The surface this binder covers is a patch of helix and strand on a STAS domain-containing protein from Candidatus Falkowbacteria. Methionine, valine, leucine, isoleucine and aromatic side chains lie together there, with charged residues around them.

Here is the target: MIKLSRKEIDMHSIPMEERGDIVILRLDGPLDPAHANALQHYLAILLTAGWKKVIIDMNEVSAILSYGCGTLTHLIKEAKQNGMQMKFFGFQPEPKAVLERNNIDKILPCYATEEEAIASFSS

And here is the starting binder, a nanobody: QVQLVESGGGLVQAGDSLRVSCAGSGFTSSFSTMGWFRQAPGKEREFVASILRRGYIEYADSVRGRFTISRDNAESMMYLQMNSLKPEDTAVYYCAAVRRLTLEFYNPDEYDYWGQGTQVTVSS

Predicted starting complex, target first:
């Protein structure tokens, strides 16, 4: 892609924080195709770099589109296959309802708070 | 106080190799991402290579296969081995670092700490 730099190609910046051996990815806005692509890209790099514990912060995610549901399902499966534990916290009511309608909530390790998600790696 | 210091620059002939080093003082072992950038006269500072603490490496396309980045976390050092140097590689080379994990490693705005630079000049 000679016309575009890497930072211009479907990359949506996802704030992240390192907590020891845990990475927290802080999604902001709807889980649309741009967010889904960025999340997929970041997780691929983290897997290659040997990260095994990832938490997805959903507090600022206002909506989950059909594409987002498929993305979450794919990412959870891929993480499990590669020995990565992927956990979620802070779903807003409407995104949570979307997950429940699609039976995705049953495969997502979900927690109410960041602290609970972090603590879950110790039990 | 964190300080990054580059060394190893110089004048070489096209086709030569050169190794530049970046030494950190202070809490440099805590850097999650370290990288090399370069700036030729009249041009913008451009990404060369980056390395995460856990060993993930990325290169600019213009140097891939010729340059090798490495880091020694215990000694607070980062290196750039530059092989098959070309006149186009002539630039001031800067080491850069950031404590937070970032995967936007090609973006100079993501780096909080910068060295003063070392000149690499490649004559034809």

We number each chain sequentially, without an antibody numbering scheme. Every structure and outcome you will meet is computed, and none has been checked by experiment.

At the start, the binder's CDR2 pairs Arg53 with target Glu18, and lays Arg54 and Tyr56 on the target nearby. CDR3 contributes Leu101, Leu103, Glu104 and Tyr106. Each mutant carries replacements in the binder and is compared with the best design so far, which we call the template.

Bearing Arg54 to Lys, Tyr56 to Met and Leu103 to Val, the binder is predicted to bind far less strongly. No reliable pose emerges. In the template, Arg54 hydrogen-bonds to the backbone of target Gly50 and leans on Trp51, Tyr56 covers target Ile45, Thr48 and Ala49, and Leu103 nestles among target Met16, Tyr42, Ile45 and Leu46. With all three disturbed, we cannot single one out.

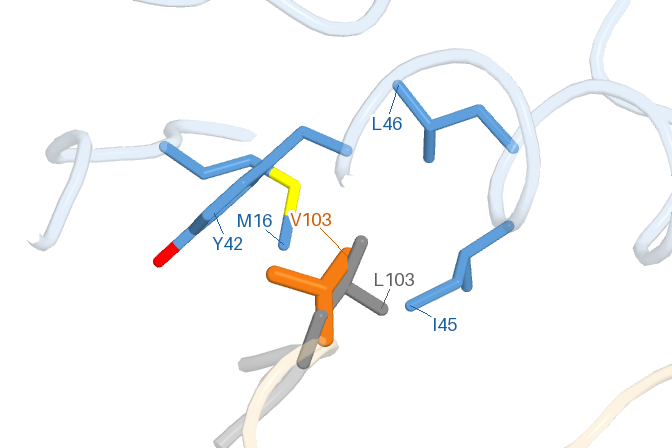
Leu103 to Val beside target Met16, Tyr42, Ile45 and Leu46, with the old side chain gray, the new one orange and the target's residues blue. Throughout, dashed lines are the polar contacts of just the one model drawn; the text follows the consensus of the predictions, so the two can differ.

The mutant with Tyr56 to Phe and Tyr106 to Ile, modelled with the target, seems a weaker binder. Its placement is uncertain. Position 56 keeps its ring but loses its hydroxyl, while position 106 gives up the ring that rested on target Lys7. Either loss could matter.

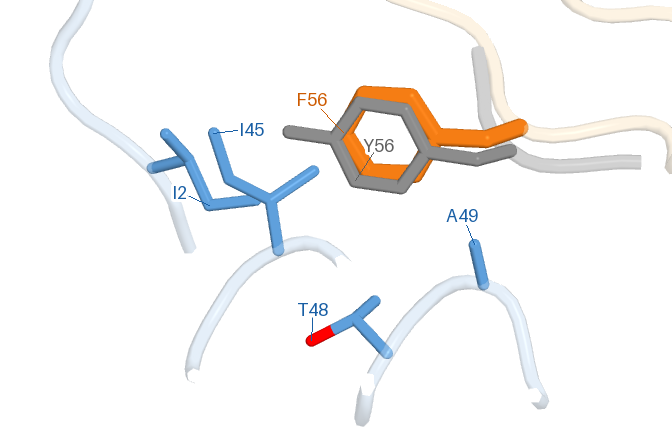
Tyr56 to Phe near target Ile45, Thr48 and Ala49.

If we introduce Glu58 to Asp and Leu101 to Phe, the target is expected to find an essentially unchanged partner. Neither acid at CDR2 position 58 makes a lasting contact. Phe101 keeps the leucine's contacts with target Met16, Val23 and Trp51 and reaches Glu17 and Glu18 too, but binder Arg54 loses its hydrogen bond to target Gly50. Perhaps gain and loss cancel. We keep the template.

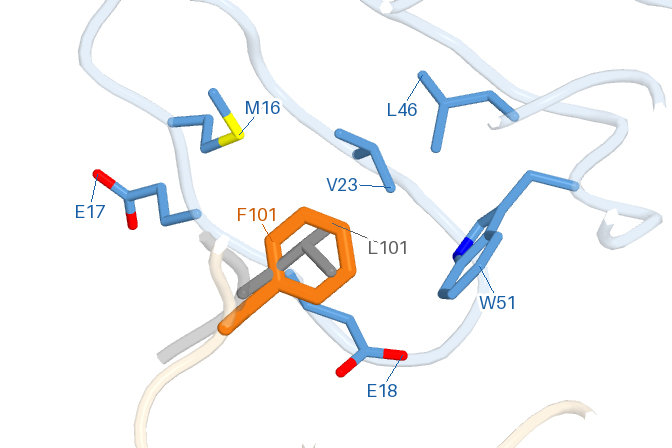
Leu101 to Phe among target Met16, Glu17, Glu18, Val23 and Trp51.

Relative to the template, the mutant with Leu101 to Phe and Glu110 to Ala is predicted to bind better. The ring again covers target Met16, Val23 and Trp51 and extends to Glu18, a plausible fit for a broad, largely nonpolar patch. CDR3 position 110 has no steady contact before or after. Elsewhere, binder Glu44 forms a salt bridge with target Lys7, and the backbone of binder Phe105 hydrogen-bonds to target Asp10. Binder Glu104 also meets Asp10, giving up its hydrogen bond to target Tyr42. We cannot divide the credit, and both replacements enter the new template.

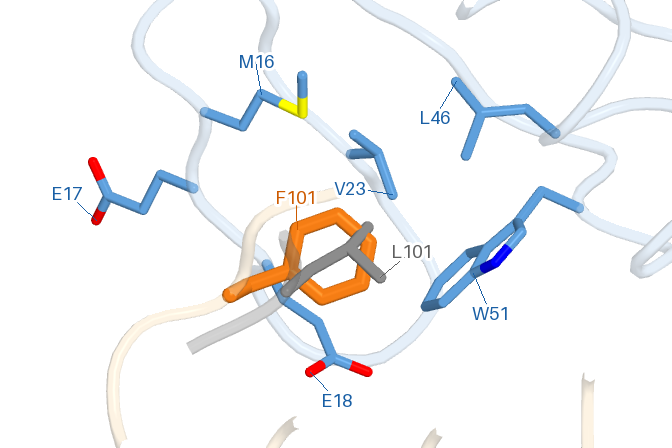
Leu101 to Phe against target Met16, Glu18, Val23 and Trp51.

Carrying Glu58 to Lys and Phe105 to Trp, the binder is computed to hold the target much less strongly. It has no dependable pose. In our new template Glu58 forms a salt bridge with target Arg6, so lysine would bring like charges together. Tryptophan may also be too bulky where Phe105 touches target Ile45.

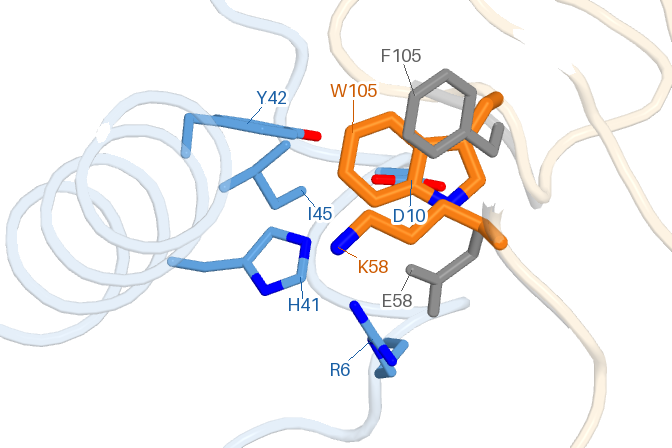
Phe105 to Trp and Glu58 to Lys, laid onto the template's pose, near target Arg6, Asp10 and Ile45.

Modelled in complex, the mutant with Glu58 to Asp, Phe105 to Tyr and Asp109 to Asn appears to be a weaker binder. Asp58 makes no salt bridge with target Arg6 here. Tyr105 still touches target Ile45, but the backbone hydrogen bonds from binder positions 105 and 106 to target Asp10 disappear, as does the bridge from binder Glu44 to target Lys7. CDR3 position 109 has no steady contact either way. The lost polar links may explain the decline.

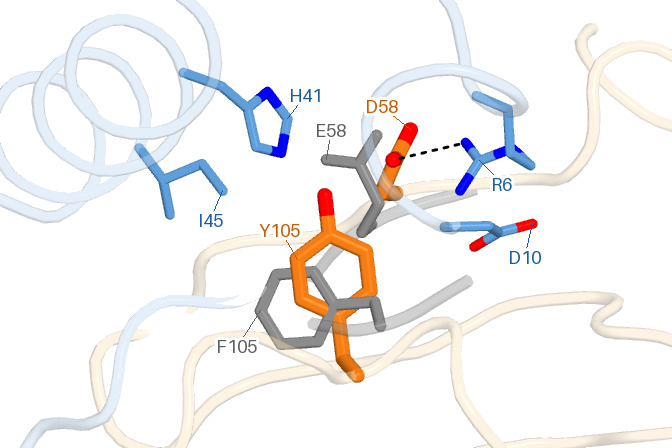
Phe105 to Tyr and Glu58 to Asp, with target Arg6, Asp10 and Ile45.

Put Leu103 to Phe, Phe105 to His and Asn107 to His into the binder, and the target is predicted to find a far looser partner. The model cannot place it with confidence. A rigid ring may fit poorly in the leucine's niche, and histidine is more polar than the phenylalanine that met target Ile45. Binder Asn107 only grazed target Asp10 and Met11.

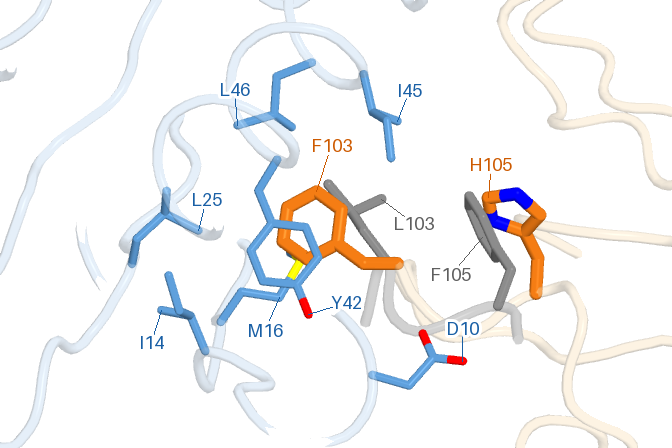
Leu103 to Phe and Phe105 to His near target Asp10, Met16, Tyr42 and Ile45.

Against the template, Leu103 to Met with Phe105 to Ser is predicted to bind far worse. No convincing pose remains. Methionine is hydrophobic but lacks leucine's branch, and serine removes the ring from target Ile45, so packing could suffer at both places.

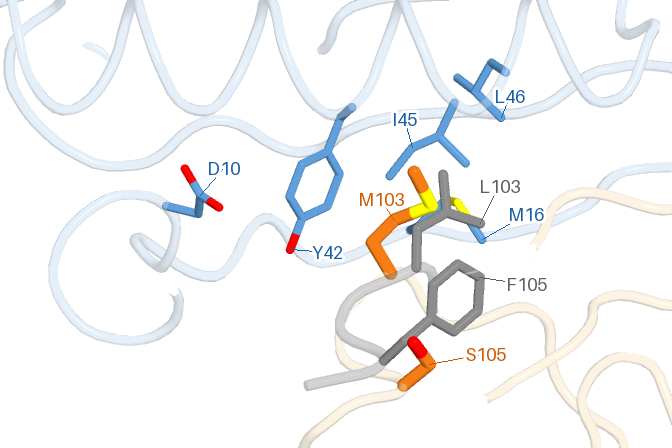
Leu103 to Met and Phe105 to Ser beside target Met16, Tyr42, Ile45 and Leu46.

With Arg54 to Val and Glu104 to Asn, the binder's expected grip is much weaker. Its position is unresolved. Arg54 lay on target Trp51, while Glu104 hydrogen-bonded to target Ser13 and the backbone of Ile14. Both new side chains are shorter and may fall short of those partners.

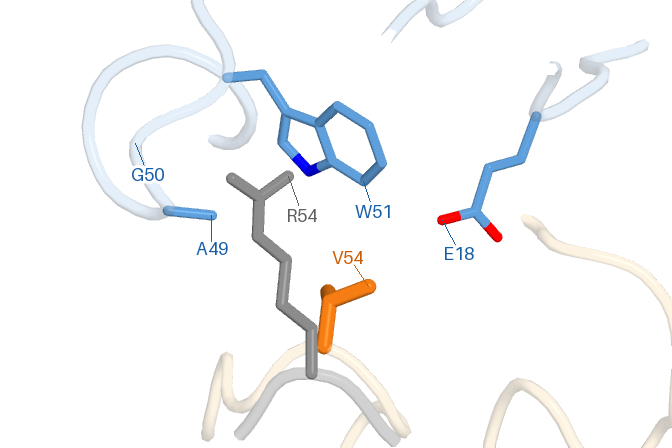
Arg54 to Val, laid onto the template's pose, near target Ala49, Gly50 and Trp51.

The mutant combining Glu58 to Asp and Tyr106 to Arg looks, in the model, like a weaker binder. The pose shifts. Tyr106 rested on target Arg6 and bonded through its backbone to Asp10, whereas Arg106 touches target Leu4. The salt bridges to target Arg6 and Lys7 both go. An added positive charge may be unwelcome beside those basic residues.

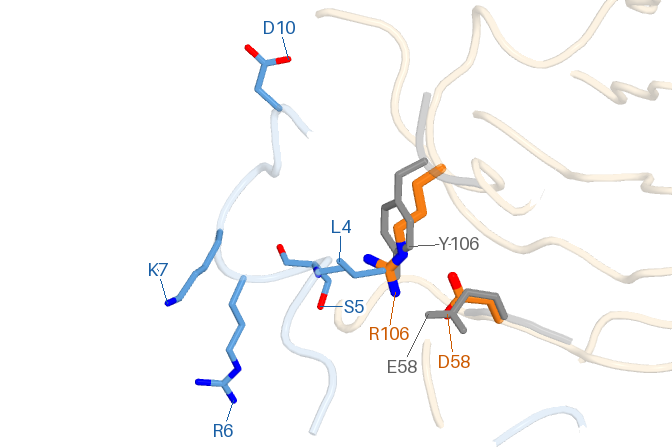
Tyr106 to Arg and Glu58 to Asp, with target Leu4, Arg6, Lys7 and Asp10.

If the binder receives Tyr56 to Val and Leu103 to Phe, the target should, by prediction, find it a much looser partner. We get no trustworthy pose. Valine offers less surface to target Ile45, Thr48 and Ala49, and phenylalanine again brings extra bulk toward target Met16 and Tyr42.

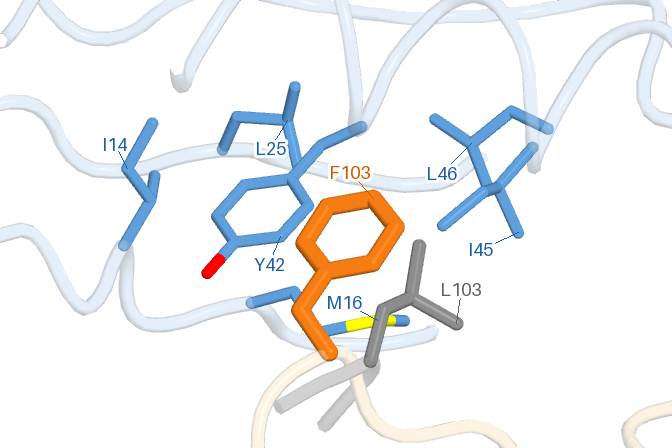
Leu103 to Phe among target Met16, Tyr42, Ile45 and Leu46.

Compared with the template, Leu103 to Trp with Phe105 to Leu is computed to bind much worse. The complex is poorly defined. Both positions stay hydrophobic, and both originally touched target Ile45, which suggests that shape matters here as well as greasiness.

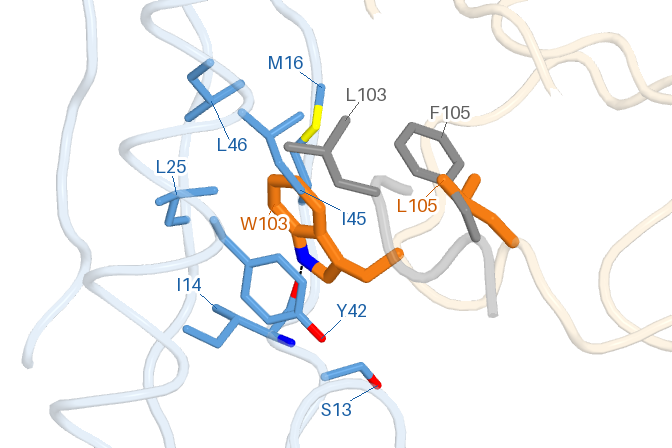
Leu103 to Trp and Phe105 to Leu near target Met16, Tyr42, Ile45 and Leu46.

Bearing Phe101 to Lys and Tyr106 to Lys, the binder has far lower predicted affinity. No settled pose appears. One lysine would put a charge against target Met16, Val23 and Trp51, and the other would sit by target Arg6. Both seem poor substitutes for aromatic rings.

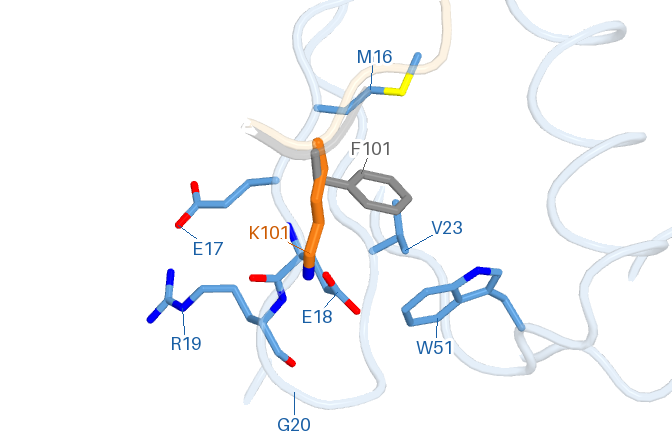
Phe101 to Lys, laid onto the template's pose, with target Met16, Glu18, Val23 and Trp51.

The modelled mutant with Glu58 to Tyr and Leu103 to Ile seems a far weaker binder. Its docking is uncertain. Tyrosine cannot form the salt bridge to target Arg6, and isoleucine, though the same size as leucine, branches closer to the backbone and may sit differently against target Tyr42 and Leu46.

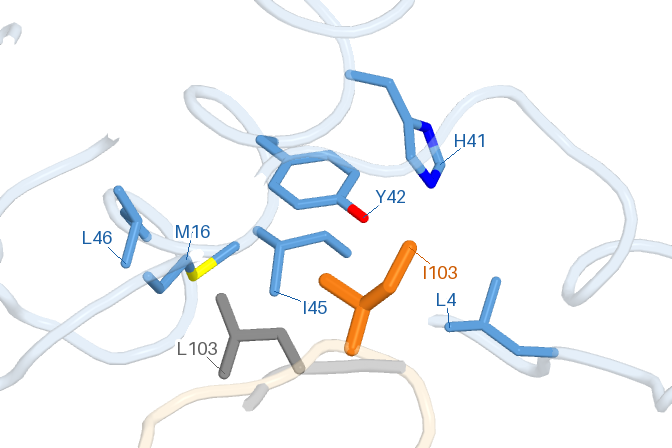
Leu103 to Ile beside target Met16, Tyr42, Ile45 and Leu46.

Build in Glu58 to Asp, Val98 to Ile and Phe105 to Tyr, and the target is expected to find a tighter partner. This time Asp58 keeps the salt bridge to target Arg6. Tyr105 leaves target Ile45 and Asp10 to rest on that arginine, which also gains a hydrogen bond with the backbone of binder Tyr59 and a salt bridge with framework Asp61. This clustering may outweigh the lost bridge to target Lys7. Yet Asp58 and Tyr105 fared worse alongside Asn109, and CDR3 position 98 has no steady contact before or after, so the contacts do not explain why the two mutants settle differently. All three replacements join the template.

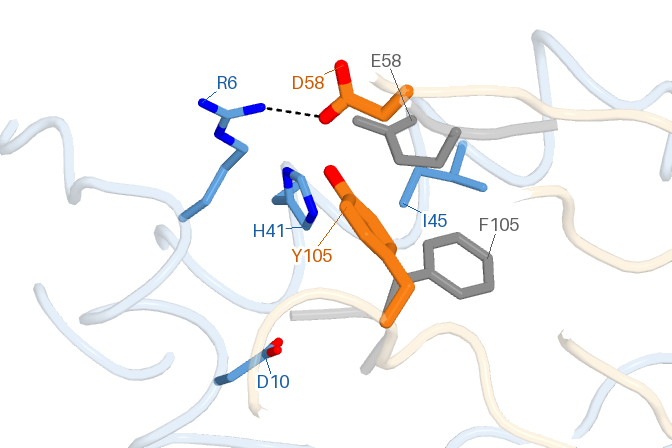
Phe105 to Tyr and Glu58 to Asp, with target Arg6, Asp10, His41 and Ile45.

Relative to this template, the mutant with Arg54 to Phe, Tyr56 to Phe and Leu103 to Glu is expected to bind far worse. The model finds no firm pose. Phe54 cannot offer a side-chain hydrogen bond to target Gly50, Phe56 lacks the hydroxyl, and Glu103 would bury a charge among target Met16, Tyr42, Ile45 and Leu46, which is usually costly.

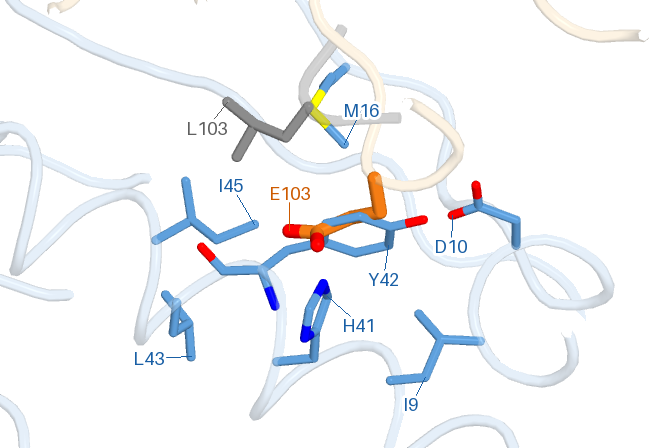
Leu103 to Glu, laid onto the template's pose, near target Met16, Tyr42 and Ile45.

The best design, then, carries Glu58 to Asp, Val98 to Ile, Leu101 to Phe, Phe105 to Tyr and Glu110 to Ala. It is predicted to bind far better than the start, with moderate confidence in its interface.

Its sequence is: QVQLVESGGGLVQAGDSLRVSCAGSGFTSSFSTMGWFRQAPGKEREFVASILRRGYIDYADSVRGRFTISRDNAESMMYLQMNSLKPEDTAVYYCAAIRRFTLEYYNPDAYDYWGQGTQVTVSS

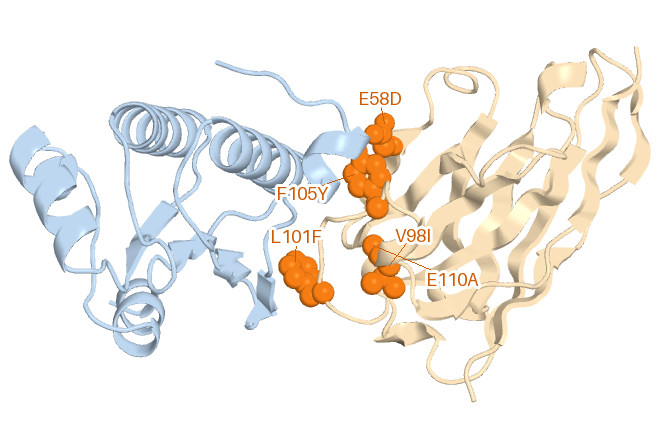
The whole final complex, with the target pale blue, the binder pale orange and side chains that differ from the start as orange spheres.

So what does this target want? The predictions favor a hydrophobic center, with binder Leu103 among target Met16, Tyr42, Ile45 and Leu46, and Phe101 over target Met16, Val23 and Trp51. Every mutant that altered Leu103 fared far worse, though always with other replacements present. In CDR2 they favor keeping Arg53 for target Glu18, Arg54 for target Gly50 and Trp51, and Tyr56 for target Ile45 and Thr48.

Around target Arg6, they favor acids at binder positions 58 and 61 and tyrosines at 105 and 106. Nearby, binder Glu104 hydrogen-bonds to target Ser13, and the CDR3 backbone to target Asp10. As far as these combined replacements can tell us, the things to avoid are reshaping position 103, putting charge into the hydrophobic center, shrinking positions 54, 56 or 104, and adding positive charge near target Arg6.